Substitutions in an antibody Fv against ribosomal protein bS16

The target is small ribosomal subunit protein bS16 from Deinococcus radiodurans: MVKIRLSRFGSAHNPHYRIVVADVRRPRDGGYIESLGHYDPRKTSENFLKIDVERANHWIAQGAQPTDTARRLLRSQGVKISKK

The starting antibody Fv is: VH: DVQLQESGPSLVKPSQTLSLTCSVTGDSVSRNYWSWIRKFPGNRLEYMGYVYGSKITGYNPSLKSRISITRDTSKNQYYLDLNSVTTEDTATYYCANLLDDYWGQGTLVTVSA VL: DIVLTQSPATLSVTPGNSVSLSCRASQSIFQFVHWYQQKSHESPRLLIKAASTRLSGIPSRFSGSGSGTDFTLSINSVETEDFGMYFCQQDLMFPPTFGGGTKLEIK

Structure prediction before any mutation:
């Protein structure tokens, strides 16, 4: 089973996230299959969110399950997934 | 321990398909994702792509429709097919898994008339 | 694609001295740079992940630093087994990309 989720990095005062495709059978700190982009929840610049839409569409078509937050971010960038 | 071993021809003619095999021991080819990476003369490394699960692939856009990566779970092997090669495809080819830092020994493939 | 530029291309050093190898990214990759060593006729080996995390079994004379676009691999008191190629690699965005490498050679 494959999920699309946020993976936190940065500091407590400046959190950032990667948007990653991960196999749920691997340990969370064992890495991910592919990185789709990044997200700055503080929105400190116009580049606060970047998603590779083509790769995201590919993974959704393969049955990847986004978390609620990942789903909202993916839809906001034009990825073809249903509203939760 | 996990071991990866490349095999295939060392010389391929232009316009033909370069086909390589990676034999995996110590892990199941069905349970991980598996990559091909090549190193050109001059030491430039290029990530070519991966196969995951039964049919999921990710390919470097620079290779587009020329590349195919497949697997055979009964032989515990995965494969690279690169179509329509030119002399610029001359490189040392590695099978690899970057997450777990597994690499084969590499195999030099020369594309020459 | 994210371009990684390594400098210098070749670095000559006498064993015992310290060196720093540079990797510069064409856009911010935060800390998502990894450093590999490749000796002659060997496969690459991961030394440092995520800019600064040294892998188990890697000598403490290797260290990594930097964030954003500028990254450094430092080797304190170079030993004879350290000569070879060093590559940086990013995995923030697919496809992963590698720098052009720095050859570390004996002076």
């Amino acid at each position: 089973m494959v999920k699309i989720r946020l993976s936190r990095f940065g500091s407590a005062h400046n959190p950032h996230y990667r948007i990653v495709v991960a196999d749920v059978r691997r340990p969370r700190d064992g890495g991910y299959i592919e990185s789709l982009g990044h997200y700055d929840p503080r929105k400190t610049s116009e580049n606060f969110l970047k998603i590779d839409v083509e790769r995201a569409n590919h993974w959704i078509a393969q049955g990847a399950q986004p978390t609620d937050t990942a789903r909202r971010l993916l839809r906001s960038q034009g990825v073809k997934i249903s509203k939760k | 321990d996990v071991q990866l071993q490349e095999s295939g021809p060392s010389l391929v003619k232009p316009s033909q398909t370069l086909s390589l095999t990676c034999s995996v021991t110590g892990d199941s080819v069905s349970r991980n994702y598996w990559s091909w990476i090549r190193k050109f003369p001059g030491n430039r490394l290029e990530y070519m792509g991966y196969v995951y699960g039964s049919k999921i692939t990710g390919y470097n856009p620079s290779l587009k429709s020329r590349i195919s990566i497949t697997r055979d779970t009964s032989k515990n092997q995965y494969y690279l097919d690169l179509n329509s090669v030119t002399t610029e495809d001359t490189a040392t080819y590695y099978c690899a898994n970057l997450l777990d830092d597994y690499w084969g020994q590499g195999t030099l493939v020369t594309v020459s008339a | 694609d994210i371009v990684l530029t390594q400098s210098p291309a070749t670095l000559s050093v006498t064993p015992g001295n310290s060196v720093s190898l540079s990797c510069r990214a064409s856009q911010s990759i935060f800390q998502f740079v990894h450093w590999y060593q490749q000796k002659s006729h060997e496969s690459p080996r991961l030394l440092i992940k995520a800019a600064s995390t040294r892998l188990s079994g890697i000598p403490s004379r290797f260290s990594g630093s930097g964030s954003g676009t500028d990254f450094t691999l430092s080797i304190n008191s170079v030993e004879t087994e350290d000569f070879g190629m060093y590559f940086c690699q990013q995995d923030l965005m697919f496809p992963p990309t590698f720098g052009g490498g720095t050859k570390l050679e004996i002076k």

The site lies largely on the target's strands. The heavy chain meets target Ile33 and Glu34 and the helical Arg55 and Trp59, while the light chain covers target Phe9, Arg18 and Glu34 through His38. Numbering runs sequentially along each chain, without an antibody scheme. All structures and outcomes here are computed, not measured. Each variant is built on and compared with the best so far, called the working design.

1. Problem: Light-chain Leu92, in CDR-L3, rests against target Arg18 and His38 and makes a backbone hydrogen bond to Ser35. Is L92M tolerated without loss of predicted affinity? Solution: Yes, predicted affinity is about unchanged, and the working design keeps leucine. Methionine preserves these contacts and also reaches target Gly37, suggesting that either nonpolar side chain serves.

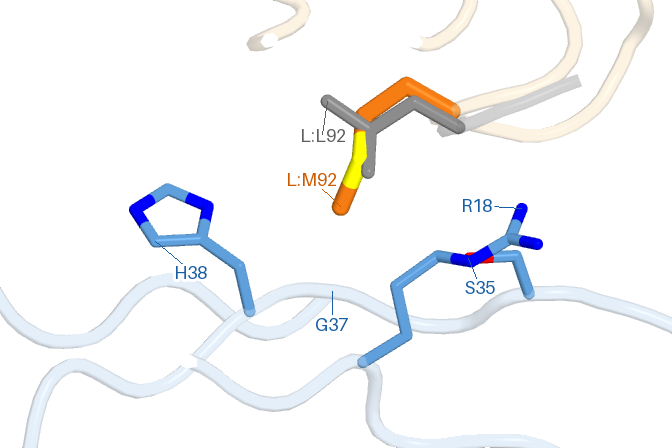
Light-chain L92M, with the old side chain gray, the new one orange, and target Arg18, Ser35, Gly37 and His38 blue. In every panel, a dashed line is a polar contact in that particular model; the discussion ignores those that don't recur across predictions.

2. Problem: Heavy-chain Tyr52, in CDR-H2, touches target Val2, Ile33 and Trp59 and hydrogen-bonds to Asp23 and Arg25. Light-chain Leu92 lies against target Arg18 and His38. Which direction does predicted binding move with heavy-chain Y52R plus light-chain L92W? Solution: Sharply downward, and no reliable pose emerges. Lost aromatic packing or crowding by tryptophan could be responsible, but the effects cannot be separated.

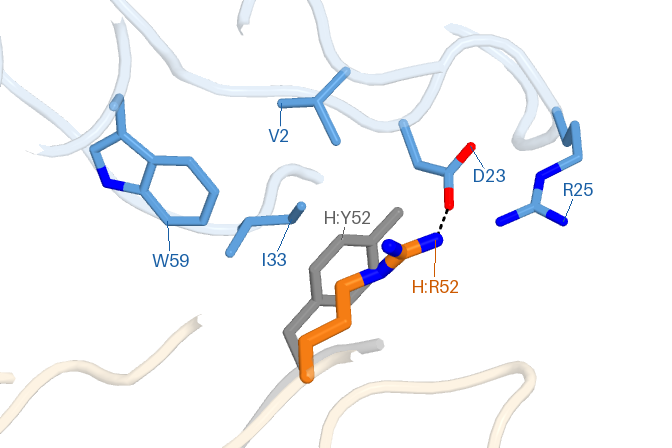
Heavy-chain Y52R with target Val2, Asp23, Arg25, Ile33 and Trp59.

3. Problem: Heavy-chain Tyr50, in CDR-H2, sits against target Ile33 and Trp59 and hydrogen-bonds to Glu34 and Arg55. I'm deciding whether to order Y50E. Is it predicted to bind better or worse? Solution: Far worse in the model, which cannot place the antibody with confidence. Glutamate removes the ring and probably brings negative charge too near target Glu34.

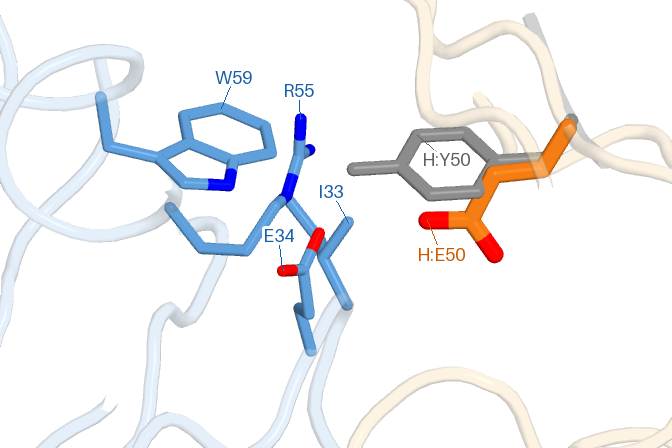
Heavy-chain Y50E laid onto the working design's pose, with target Ile33, Glu34, Arg55 and Trp59.

4. Problem: Light-chain Phe32, in CDR-L1, contacts target Phe9 and Arg18. Light-chain Asp91, in CDR-L3, forms a salt bridge with target Arg18 and hydrogen-bonds to target Tyr32. Are F32D and D91V together tolerated without loss of predicted affinity? Solution: No, predicted affinity falls. The new aspartate takes over the salt bridge but misses target Phe9, while valine keeps only a backbone hydrogen bond to target Tyr32. Relocating the charge apparently does not make up for the losses.

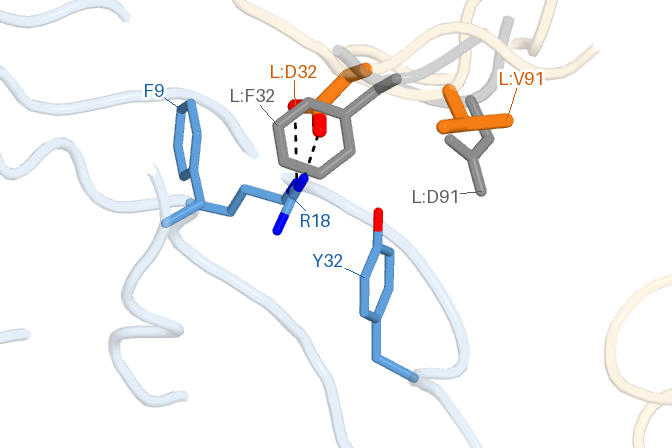
Light-chain F32D and D91V with target Phe9, Arg18 and Tyr32.

5. Problem: Heavy-chain Tyr50 lies among target Ile33, Glu34, Arg55 and Trp59. Which direction does predicted binding move with Y50D? Solution: Steeply downward, leaving no trustworthy pose. As with glutamate, the likely cause is an acid beside target Glu34 where a ring used to pack.

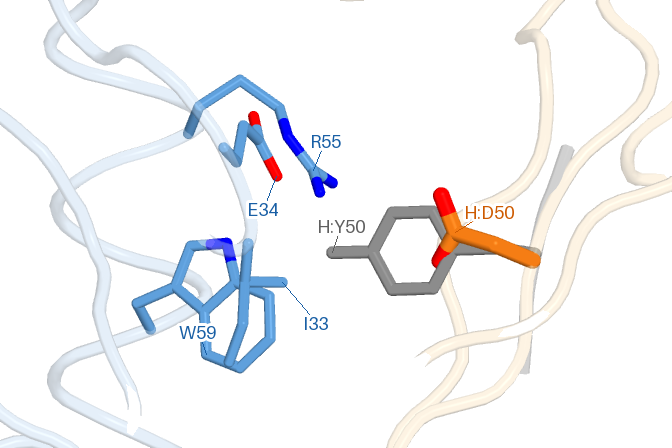
Heavy-chain Y50D with target Ile33, Glu34, Arg55 and Trp59.

6. Problem: Light-chain Asp91 pairs with target Arg18 and hydrogen-bonds to target Tyr32. If I order D91L, should I expect better or worse binding? Solution: Much worse; predicted binding drops and the pose is uncertain. Leucine resembles aspartate in shape but has no charge, which points to the importance of the salt bridge.

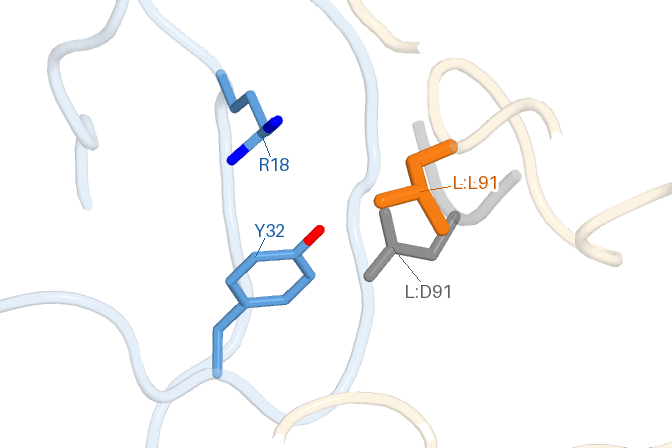
Light-chain D91L with target Arg18 and Tyr32.

7. Problem: In CDR-H2, heavy-chain Lys55 has no consistent target contact, and heavy-chain Gly58 only grazes target Arg55. Are K55R and G58S together tolerated without loss of predicted affinity? Solution: Yes, and predicted affinity even improves, so both enter the working design. Serine hydrogen-bonds to target Arg55, while the new arginine finds no lasting partner. Heavy-chain Tyr52 and Thr57 lose hydrogen bonds to target Arg25 and Arg55, respectively. The serine hydroxyl offers a plausible explanation, but neither substitution is tested alone.

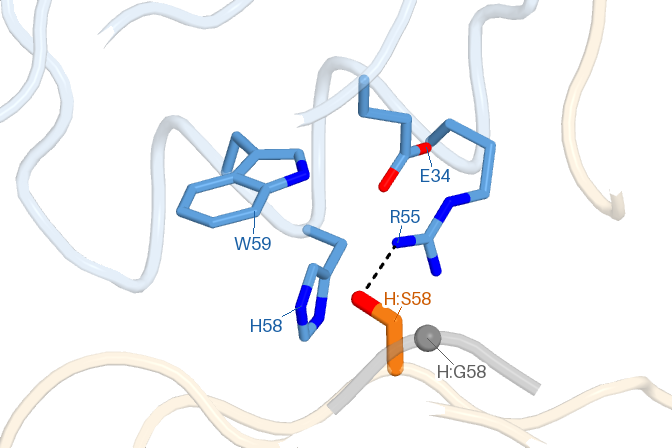
Heavy-chain G58S with target Glu34, Arg55, His58 and Trp59.

8. Problem: Light-chain Asp91 engages target Arg18 and Tyr32, and light-chain Phe94, also in CDR-L3, leans on target Glu34. Which direction does predicted binding move with D91Y plus F94W? Solution: Downward. Tyrosine packs against target Tyr32 with a backbone hydrogen bond, and tryptophan touches target Glu34 and Arg55. The added packing seems not to repay the missing salt bridge, though either substitution could contribute.

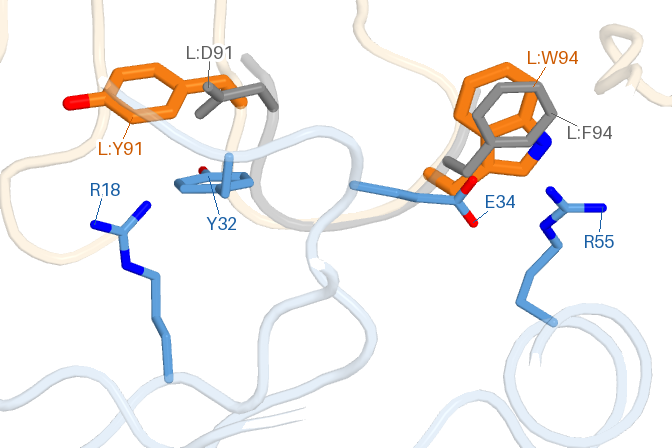
Light-chain D91Y and F94W with target Arg18, Tyr32, Glu34 and Arg55.

9. Problem: Light-chain Phe94 covers target Glu34. I'm considering ordering F94E. Is it predicted to bind better or worse than the working design? Solution: Far worse by prediction, with no dependable pose. Replacing a neutral ring with an acid probably sacrifices packing and repels target Glu34.

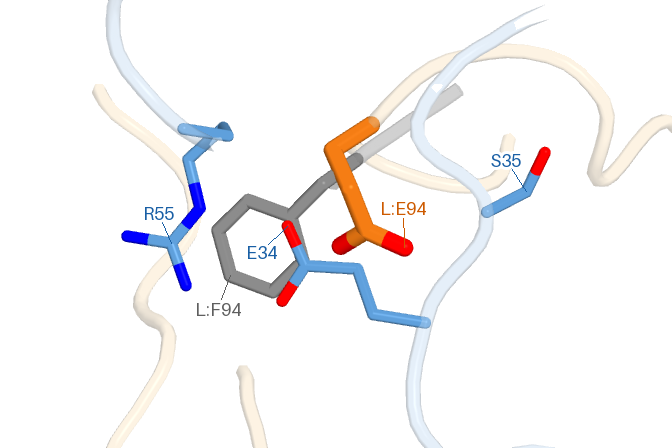
Light-chain F94E with target Glu34, Ser35 and Arg55.

10. Problem: Light-chain F94H exchanges the phenyl ring against target Glu34 for an imidazole. Is it tolerated without loss of predicted affinity? Solution: No, predicted affinity declines. Histidine touches target Glu34 and Arg55, and contacts elsewhere are both gained and lost. They give no clear explanation, although a smaller, more polar ring may pack less well.

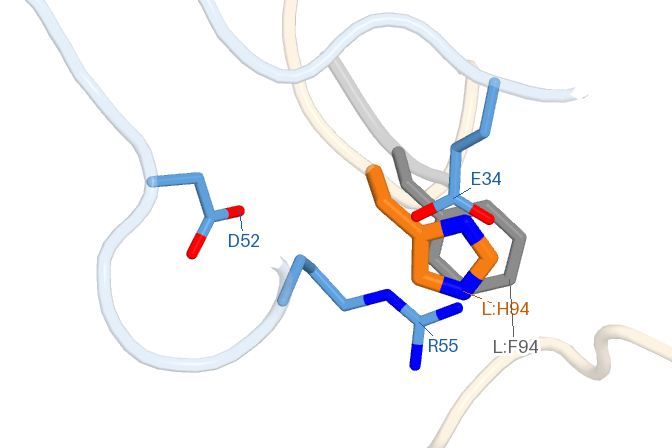
Light-chain F94H with target Glu34, Asp52 and Arg55.

11. Problem: Light-chain Asp91 has its salt bridge to target Arg18 and hydrogen bond to target Tyr32. Which direction does predicted binding move with D91Y alone? Solution: Downward. Tyrosine lies against target Arg18 and makes a backbone hydrogen bond to it, but cannot balance its charge. Every variant lacking this aspartate fares worse, suggesting that the charge pairing matters.

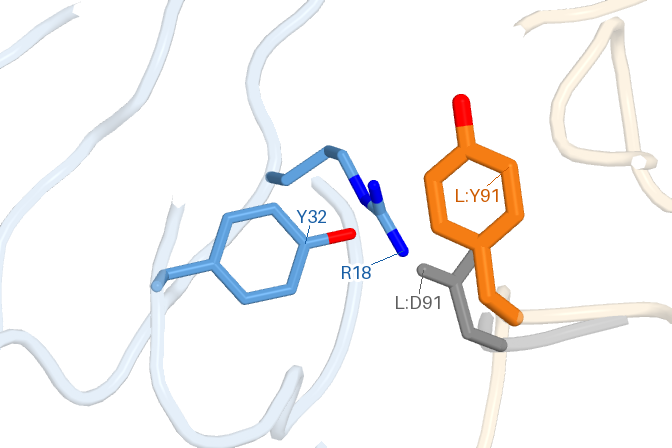
Light-chain D91Y with target Arg18 and Tyr32.

12. Problem: Heavy-chain Tyr50 now contacts target Ile33 and Trp59 and hydrogen-bonds to Glu34. Before I order Y50H, is it predicted to bind better or worse? Solution: Worse; modelled binding drops. Histidine only brushes target Ile33 and Glu34. With the acidic replacements, this suggests that the position needs tyrosine's reach for both packing and hydrogen bonding.

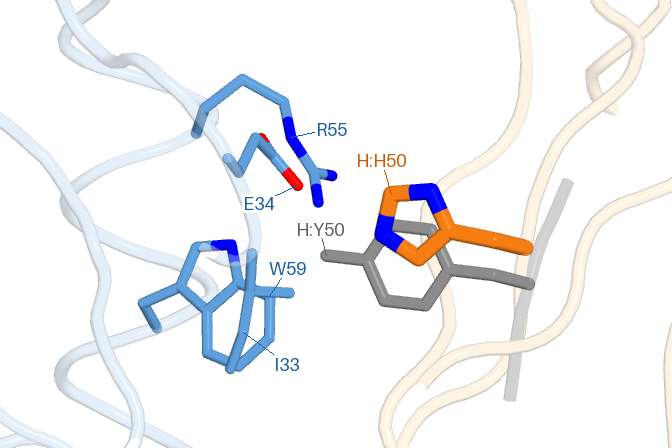
Heavy-chain Y50H with target Ile33, Glu34, Arg55 and Trp59.

13. Problem: Heavy-chain Tyr33, in CDR-H1, rests on target Ile33, and heavy-chain Ser58 hydrogen-bonds to target Arg55. Are Y33M and S58K together tolerated without loss of predicted affinity? Solution: No, predicted affinity falls steeply, and the model settles on no convincing pose. Lysine may be repelled by target Arg55, but methionine's share of the loss is unknown.

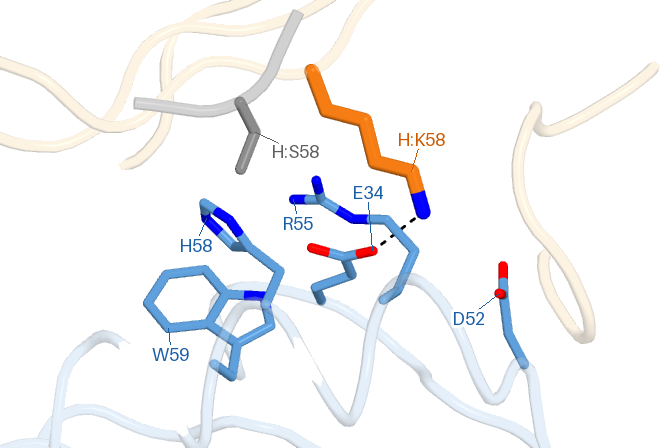
Heavy-chain S58K with target Glu34, Asp52, Arg55, His58 and Trp59.

14. Problem: Light-chain Met93, in CDR-L3, touches target Leu36. Which direction does predicted binding move with M93F? Solution: Upward, and the substitution joins the working design. Phenylalanine keeps target Leu36 and extends over Lys50, Ile51 and Asp52, so its broad, rigid ring probably covers these strands better. Light-chain Gln27 and Phe30 also gain contact with target Lys50, although heavy-chain Tyr50 and Tyr52 lose their packing against target Trp59.

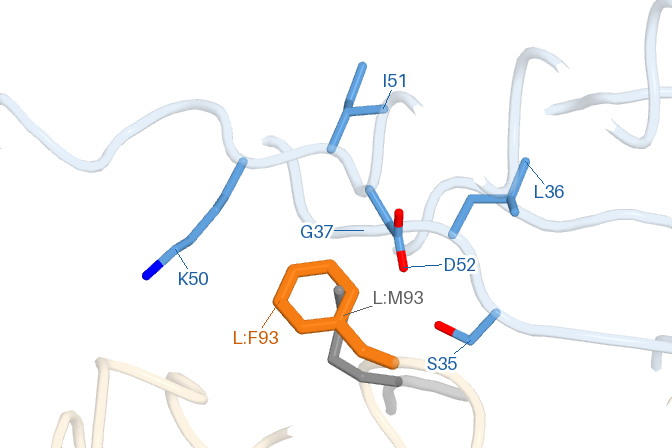
Light-chain M93F with target Leu36, Lys50, Ile51 and Asp52.

15. Problem: Heavy-chain Tyr33 now only skims target Tyr32. I'm deciding whether to order Y33I. Is it predicted to bind better or worse? Solution: Better; predicted binding improves, and the substitution is kept. The new isoleucine packs against target Ile33, and light-chain Phe94 gains contact with target Arg55. A compact, branched side chain may fit this nonpolar spot more closely.

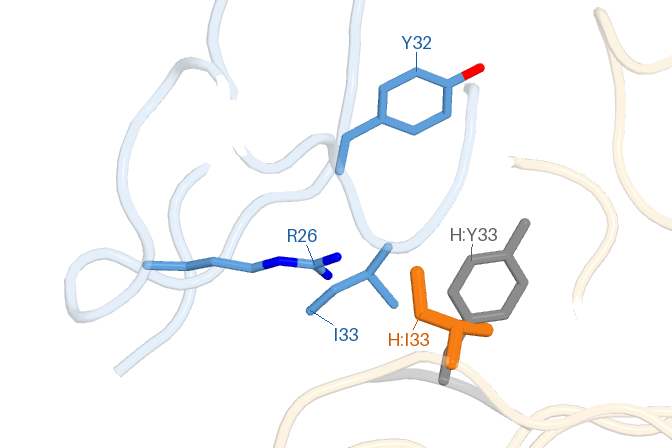
Heavy-chain Y33I with target Arg26, Tyr32 and Ile33.

The best design overall carries heavy-chain Y33I, K55R and G58S with light-chain M93F, and is predicted to bind far better than the start. Its sequence is: VH: DVQLQESGPSLVKPSQTLSLTCSVTGDSVSRNIWSWIRKFPGNRLEYMGYVYGSRITSYNPSLKSRISITRDTSKNQYYLDLNSVTTEDTATYYCANLLDDYWGQGTLVTVSA VL: DIVLTQSPATLSVTPGNSVSLSCRASQSIFQFVHWYQQKSHESPRLLIKAASTRLSGIPSRFSGSGSGTDFTLSINSVETEDFGMYFCQQDLFFPPTFGGGTKLEIK

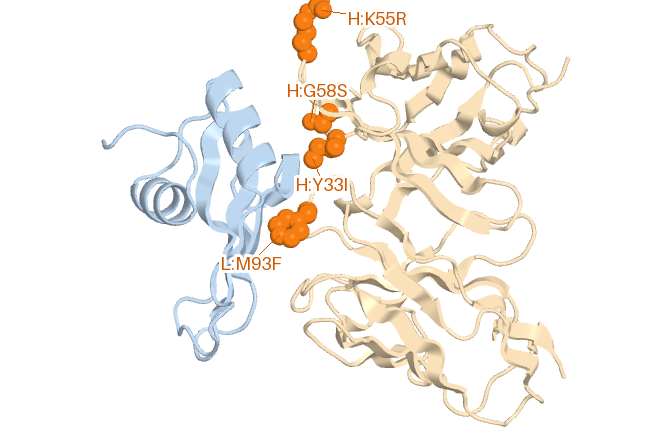
The final complex, with the target pale blue, the binder pale orange and the substituted side chains as orange spheres.

In the light chain, the predictions favor an acid at position 91 facing target Arg18, with light-chain Phe32 packing alongside. They favor phenylalanine at position 93, over target Leu36 and Lys50 through Asp52, and at position 94, against target Glu34 and Arg55. Light-chain position 92 accepts leucine or methionine, both preserving the backbone hydrogen bond to target Ser35.

In the heavy chain, they favor isoleucine at position 33 and tyrosines at 50 and 52, all gathered around target Ile33, with the tyrosines hydrogen-bonding to target Glu34 and Asp23, respectively. Heavy-chain Ser58 supplies a small polar partner for target Glu34 and Arg55, though its benefit is seen only together with K55R.

The predictions argue against removing the charge of light-chain Asp91, and against acids or histidine at heavy-chain 50 or light-chain 94, both beside target Glu34. Positive charges at heavy-chain 52 and 58 also warrant caution, on the weaker evidence of paired substitutions.